Side-chain replacements in a minibinder against antibiotic biosynthesis monooxygenase

The target is antibiotic biosynthesis monooxygenase from a Chloroflexota bacterium.

Target sequence: MEAARGKPGPITWCAPARALEKPVSELTVIAHITTDPSKTEQFIEIFSENLINVHEEAGCLHYTLHRNTEEPEKLVVVERWTSAEALAEHAVASHMNAMREKAAGMSLNTEVLKFAKIDAPGMPEKSNI

Starting binder sequence: SKYLAAITVDLNRFGEKDYKELYDLVEKFKKDPNVIVEITLKNKYRNEKEYKEGLEKSIRIQEMLKPFKGVYIEPVFKYVN

Co-folded model of the target and the binder:
């Protein structure tokens, strides 16, 4: 079949390929949020109202909002999840969609970075955020 | 062994005719229970109206695909100036 010419449609995809085996383990997430500077306080209020809902998710181990001390419009969320599946469920949870609706237009950028914690033996409880 | 199918959706270009196309694609991949489908829903927005339009499409896609197992959706919204 000849390759099509012109703009591709809104749906693109790759054929199924053998998935790399990944550890069934906790994820640490750092989410960087840049807010509209004129709406940072409103965003924090809305986001903060949703924190308890996130903590009620069975897969949530840690979920805290932090403000950059030099750039007050920039926030980070520090998160821990029981698994990649738990994080995926969080991304589409109804309380997250409701929060997104309330906060519409208040953020300029969000970057979500995912990490597997590197364990060191013998660490005290405070090593777990 | 599991297999991964990755789908990317441009919500800015996604309209009413595309919902059936997406559903049929996911259904086709899920005929094999060893296939995991990961879907990224991308929306670029310049204002609150465009953000809400993309969010509405995102939520509708999430509900449409909810009956499938092994389908994971990540909404990604980016402000553009």
């Amino acid at each position: 079949m000849e390759a099509a010419r012109g703009k591709p449609g809104p749906i693109t995809w790759c054929a199924p390929a053998r998935a790399l085996e990944k550890p069934v383990s906790e994820l640490t997430v750092i989410a960087h949020i840049t807010t509209d500077p004129s709406k940072t306080e409103q965003f924090i209020e809305i986001f903060s109202e949703n924190l308890i809902n996130v903590h009620e998710e069975a897969g949530c181990l840690h979920y805290t909002l932090h403000r950059n001390t030099e750039e007050p419009e920039k926030l980070v969320v520090v998160e821990r999840w029981t698994s990649a599946e738990a994080l995926a469920e969080h991304a589409v949870a109804s309380h997250m969609n409701a929060m997104r609706e309330k906060a519409a237009g208040m953020s300029l950028n969000t970057e979500v970075l995912k990490f597997a914690k590197i364990d060191a033996p013998g660490m005290p409880e405070k090593s777990n955020i | 062994s599991k297999y991964l199918a990755a789908i990317t959706v441009d919500l800015n270009r996604f309209g009413e005719k595309d919902y059936k196309e997406l559903y049929d694609l996911v259904e086709k991949f899920k005929k094999d229970p060893n296939v995991i489908v990961e879907i990224t829903l991308k929306n670029k927005y310049r204002n609150e109206k465009e953000y809400k339009e993309g969010l509405e499409k995102s939520i509708r896609i999430q509900e449409m695909l909810k009956p499938f197992k092994g389908v994971y959706i990540e909404p990604v919204f980016k402000y553009v100036n």

All structures here are computed, and every effect on binding is predicted from them, not measured.

1. Ala6→Pro in the starting binder, the initial baseline, leaves the modelled interaction about the same. This position in the binder's first strand keeps its backbone hydrogen bond with target Cys14, presumably through its carbonyl, since proline has no amide hydrogen. The ring adds packing against Cys14 without evident benefit, and the replacement is not kept.

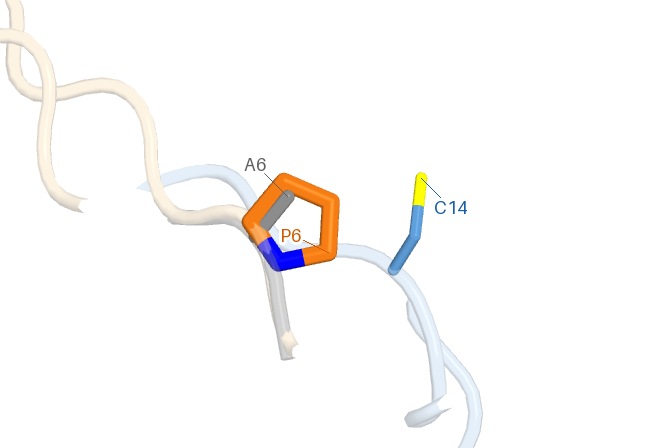
Ala6→Pro beside target Cys14, with the old side chain in gray, the new one in orange and the target in blue. In every panel, a dashed line is a polar contact in that particular model; the text goes by what most predictions agree on, which may be fewer bonds.

2. With Tyr3→Met/Phe14→Tyr/Asp18→Trp/Gln62→Tyr, the modelled interaction gets weaker, and the baseline stands. Met3 additionally reaches target Pro16, Trp18 extends over target Gly9 and Ile11, and Tyr14 keeps the phenylalanine's partners. In the binder's second helix, however, Tyr62 gives up the glutamine's hydrogen bond to target Asn97, while binder Glu21 and Pro75 lose touch with target Ile11 and Val92, respectively. These losses may outweigh the added packing, though no replacement can be singled out.

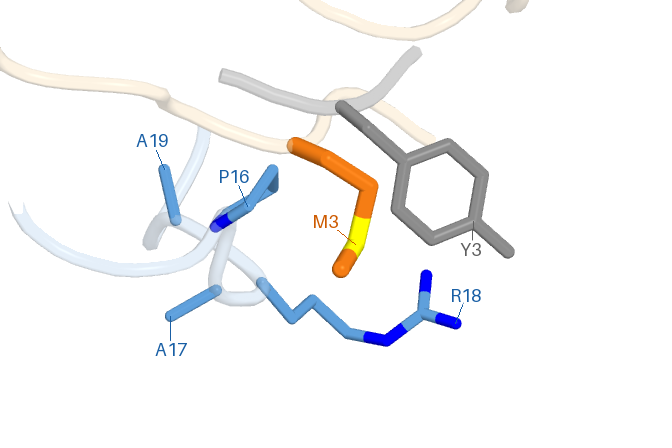
Tyr3→Met with target Pro16, Ala17, Arg18 and Ala19.

3. Ala5→Gly makes no appreciable difference to the modelled interaction and is not adopted. Without its methyl group, this first-strand residue only grazes target Pro16, while binder Pro75 gains contact with target Ala91. Either the methyl contributes little or the changes offset each other.

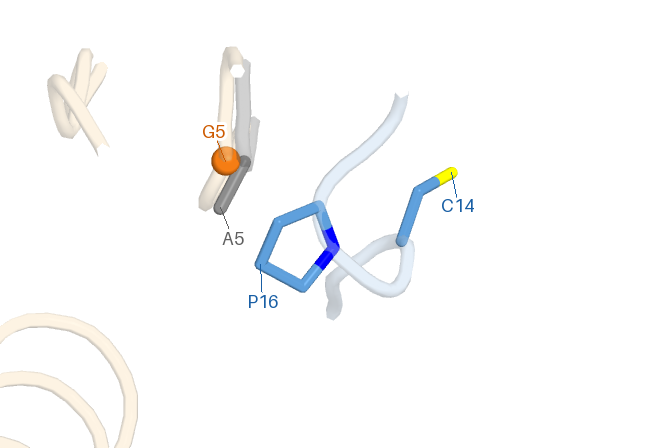
Ala5→Gly near target Cys14 and Pro16.

4. Asp10→Trp/Phe29→Val/Leu55→Tyr/Gln62→Thr makes the modelled interaction much weaker and is discarded. In the baseline, these positions meet target Pro10, Trp13 and Pro16 along one segment, and Val92, Asn97, Arg100 and Glu101 on the helical surface. The altered binder cannot be placed reliably, so its contacts offer no way to apportion the loss.

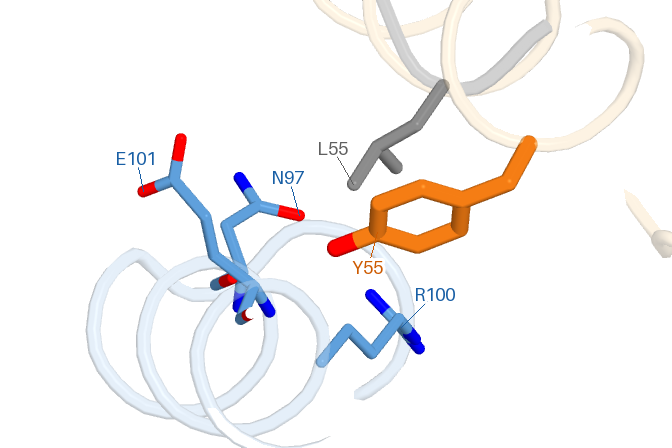
Leu55→Tyr with target Asn97, Arg100 and Glu101.

5. After Arg13→Tyr, the modelled interaction is essentially unchanged, and the baseline stays. From a binder loop, the arginine hydrogen-bonds to the backbone of target Pro8 and Gly9, whereas tyrosine merely brushes target Pro10. Those bonds appear dispensable, perhaps because water can satisfy the same groups.

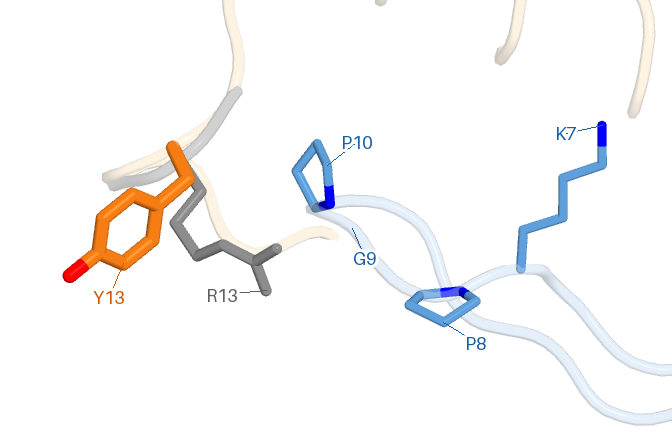
Arg13→Tyr beside target Lys7, Pro8, Gly9 and Pro10.

6. Leu22→Gln makes the modelled interaction stronger, and this design becomes the baseline. Both side chains rest against target Ile11 from the binder's first helix, so the local contact does not explain the gain. Elsewhere, binder Tyr51 forms a hydrogen bond to the backbone of target Arg100, which may reflect a small adjustment in how the binder sits.

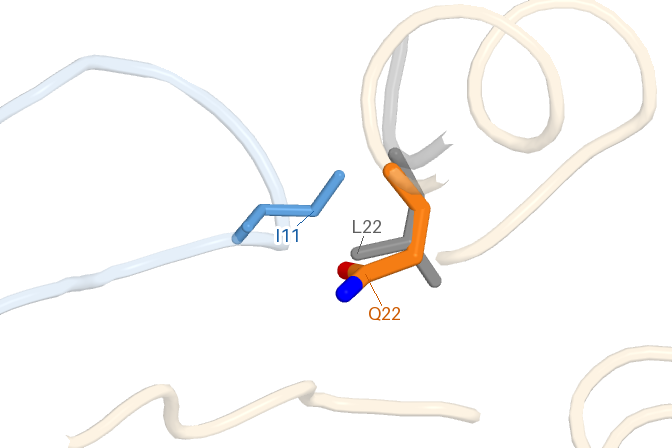
Leu22→Gln next to target Ile11.

7. With Tyr45→Phe, the modelled interaction gets stronger, and the replacement joins Gln22 in the baseline. Removing the hydroxyl from this second-strand residue removes its hydrogen bond to the backbone of target Ser107, leaving only light contact with Ser107 and Leu108. Binder Pro75 meanwhile gains packing against target Ala91. One possibility is that the hydrogen bond does not repay the cost of stripping water from the hydroxyl.

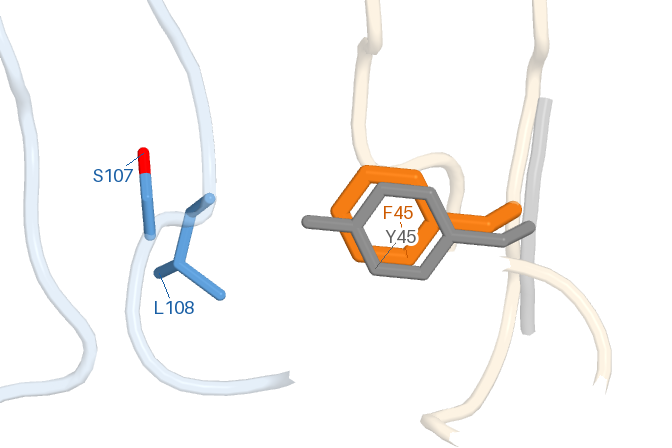
Tyr45→Phe near target Ser107 and Leu108.

8. Gln62→Trp gives a much weaker modelled interaction, so glutamine stays. Tryptophan still touches target Val92 but makes no hydrogen bond to target Asn97, and binder Pro75 separates from target Ala91 and Val92. The bulky indole seems both to forfeit a polar contact and to disturb neighbouring packing.

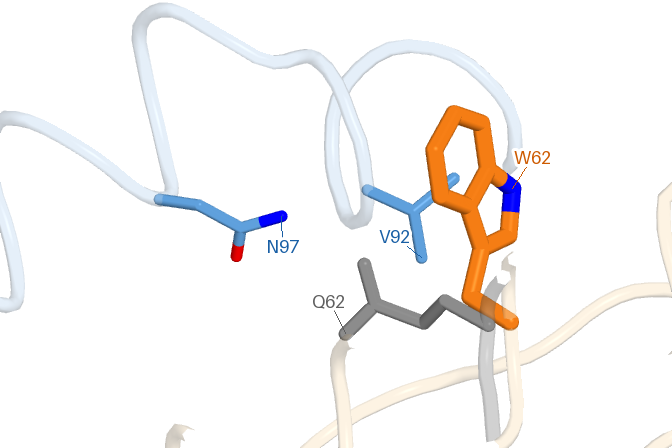
Gln62→Trp with target Val92 and Asn97.

9. Glu48→Gln weakens the modelled interaction and is not carried forward. This second-helix replacement removes a negative charge while preserving shape, and either residue lies against target Ala104. Binder Pro75 loses contact with target Ala91, but nothing in the contacts at position 48 accounts for the result.

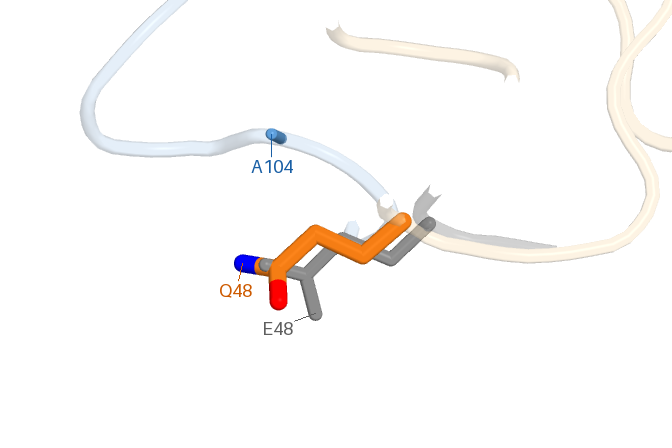
Glu48→Gln beside target Ala104.

10. With Ala6→Leu, the modelled interaction holds roughly steady, and the baseline is retained. The backbone hydrogen bond with target Cys14 persists, and the larger side chain finds no new partner. Binder Tyr51 loses its hydrogen bond to target Arg100, and binder Pro75 its contact with target Val92, suggesting that neither is essential.

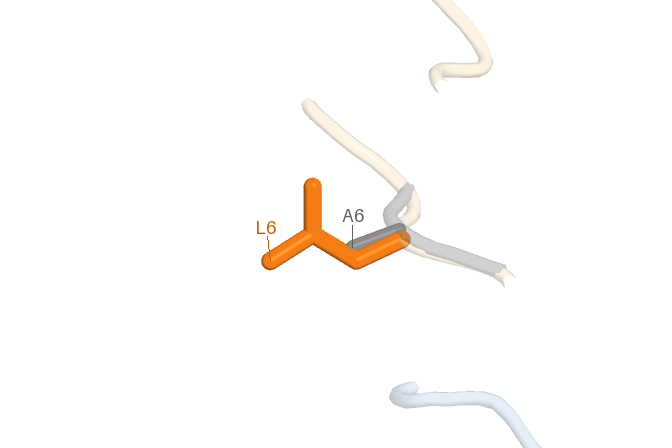
Ala6→Leu, with no target residue near enough to be shown.

11. Lys2→Ile/Leu4→Val/Asp10→Ser/Gln62→Asn leaves the modelled interaction much weaker and is dropped. The binder shifts, and its positions 2, 4, 6 and 10 lose their backbone hydrogen bonds with target Ala19, Ala17, Cys14 and Pro10. The shorter Asn62 touches target Val92 but does not bond to Asn97. New contacts, including a salt bridge from binder Glu38 to target Lys114, apparently cannot make up for the lost strand pairing. Which replacement drives the shift is unresolved.

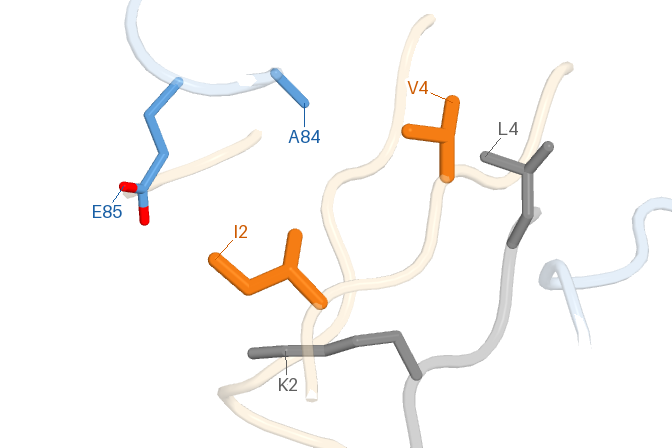
Leu4→Val and Lys2→Ile with target Ala84 and Glu85, the old binder superimposed on the new pose.

12. For Ser1→Trp/Glu21→Tyr/Leu25→Val/Leu55→Ser, the modelled interaction gets much weaker, and the baseline stands. Before the change, binder Ser1 has no consistent partner, Glu21 meets target Ile11, Leu25 meets target Trp13, and Leu55 lies against target Arg100 and Glu101. Shortening the leucines could remove packing from both binder helices, but no dependable bound arrangement emerges to support that reading.

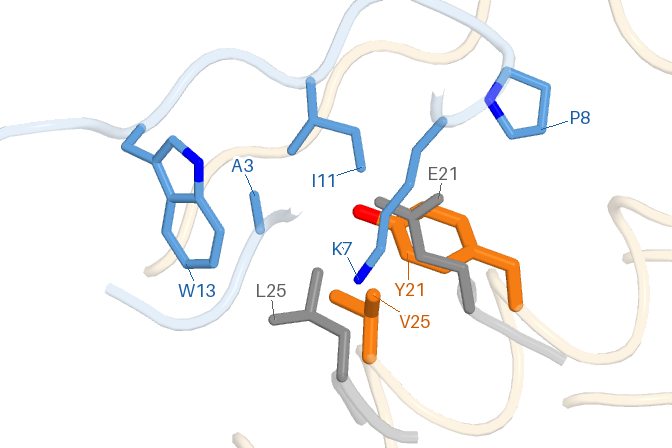
Glu21→Tyr and Leu25→Val with target residues including Pro8, Ile11 and Trp13.

13. Leu25→Lys/Asp32→Tyr/Gln62→Met/Lys78→Glu greatly weakens the modelled interaction and is set aside. Methionine, close to glutamine in size, keeps contact with target Val92 but lacks the amide that bonds to Asn97. Binder Lys25 still meets target Trp13, though binder Ile7 no longer does, and binder Tyr51 and Pro75 also lose contacts. Positions 32 and 78 have little or no contact either way, making 25 and 62 the likelier, though unproven, causes.

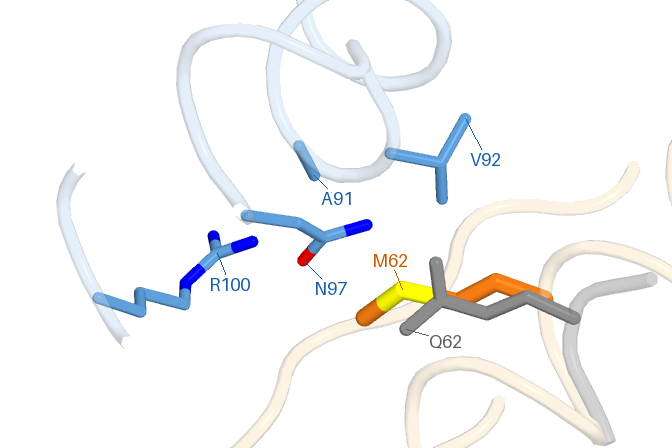
Gln62→Met among target Ala91, Val92, Asn97 and Arg100.

14. Thr8→Ser has little effect on the modelled interaction and is not kept. This first-strand position remains paired with the backbone of target Thr12 and gains further hydrogen bonding to that residue. The main chain appears to matter more here than threonine's methyl group.

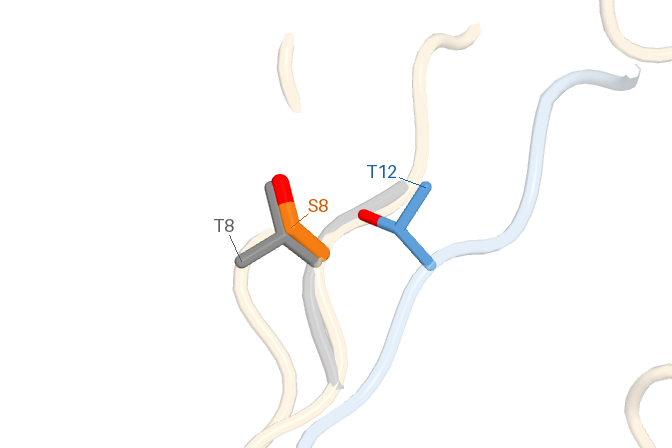
Thr8→Ser beside target Thr12.

15. Ala6→Pro/Arg13→Met/Glu48→Ala/Pro75→Leu yields a stronger modelled interaction, and all four replacements enter the baseline. Pro6 adds packing against target Cys14, while Met13 stays against target Gly9 and Pro10 without the arginine's hydrogen bond. Ala48 largely withdraws from target Ala104. In the third strand, Leu75 retains target Arg100 but leaves Ala91 and Val92, and binder Tyr51 loses its hydrogen bond to Arg100. These contacts do not readily explain the gain, which belongs to the set as a whole; Pro6 alone is neutral in design 1.

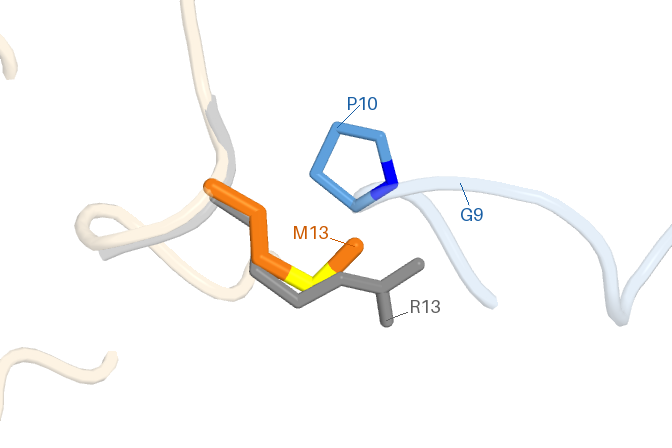
Arg13→Met with target Gly9 and Pro10.

16. With Gln62→Tyr alone, the modelled interaction becomes much weaker, and glutamine is retained. The binder no longer adopts a reliable position, so the new contacts are unknown. As in design 8, an aromatic ring probably cannot reproduce the way glutamine fits against target Val92 while hydrogen-bonding to Asn97.

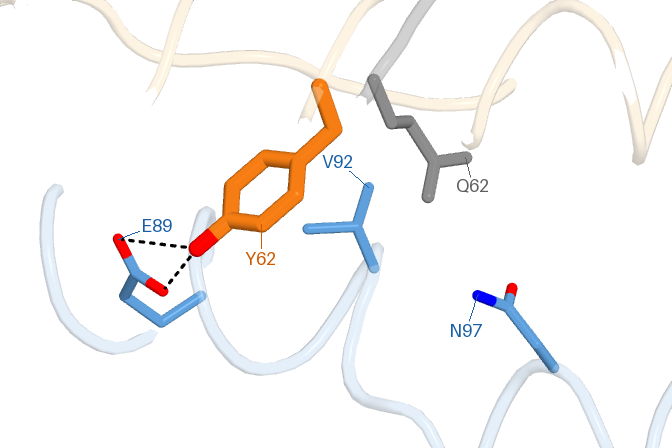
Gln62→Tyr with target Glu89, Val92 and Asn97.

17. Ala5→Tyr makes the modelled interaction weaker and is not adopted. The ring keeps contact with target Pro16 and reaches Trp13, but binder Tyr3, Ile7 and Phe29 lose their packing against target Ala17, Trp13 and Pro16, respectively. Since glycine is tolerated here, the likely problem is a large side chain crowding out its neighbours.

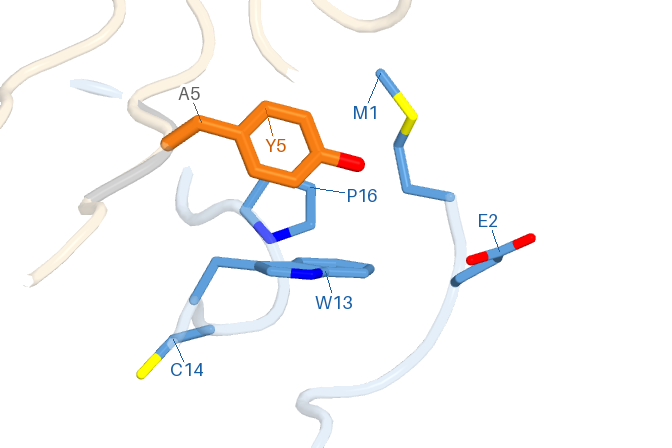
Ala5→Tyr with target residues including Trp13, Cys14 and Pro16.

The best design overall is design 15, which carries Ala6→Pro/Arg13→Met/Leu22→Gln/Tyr45→Phe/Glu48→Ala/Pro75→Leu. Its modelled interaction is much stronger than that of the starting binder, and its interface is predicted with confidence.

Final binder sequence: SKYLAPITVDLNMFGEKDYKEQYDLVEKFKKDPNVIVEITLKNKFRNAKEYKEGLEKSIRIQEMLKPFKGVYIELVFKYVN

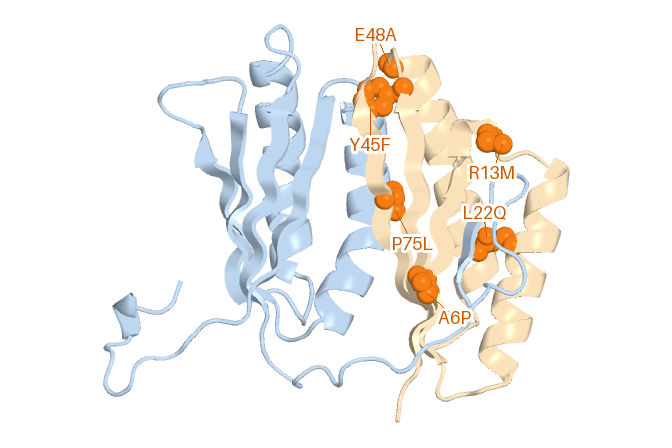
The final complex, with the target in pale blue, the binder in pale orange and side chains that differ from the start as orange spheres.

The predictions favor a binder whose positions 2, 4, 6, 8 and 10 pair with the target backbone from Ala19 to Pro10. Side chains can vary at positions 6 and 8, whereas position 5 is best kept small. Alongside this pairing, hydrophobic binder residues Ile7, Phe14, Leu25 and Phe29 cover target Pro10, Ile11, Trp13 and Pro16, although none is tested alone. Glutamine is preferred to leucine at binder position 22, and phenylalanine to tyrosine at 45, while position 13 needs no side-chain hydrogen bond.

On the target's helical surface, the clearest predicted preference is for glutamine at binder position 62, packed against target Val92 and hydrogen-bonded to Asn97; every design that replaces it has a weaker modelled interaction. Binder Leu55, against target Arg100 and Glu101, also seems worth preserving, on evidence from combined replacements only. The predictions disfavor aromatic bulk at binder positions 5 and 62, and changes that gain new contacts at the expense of strand pairing or established packing.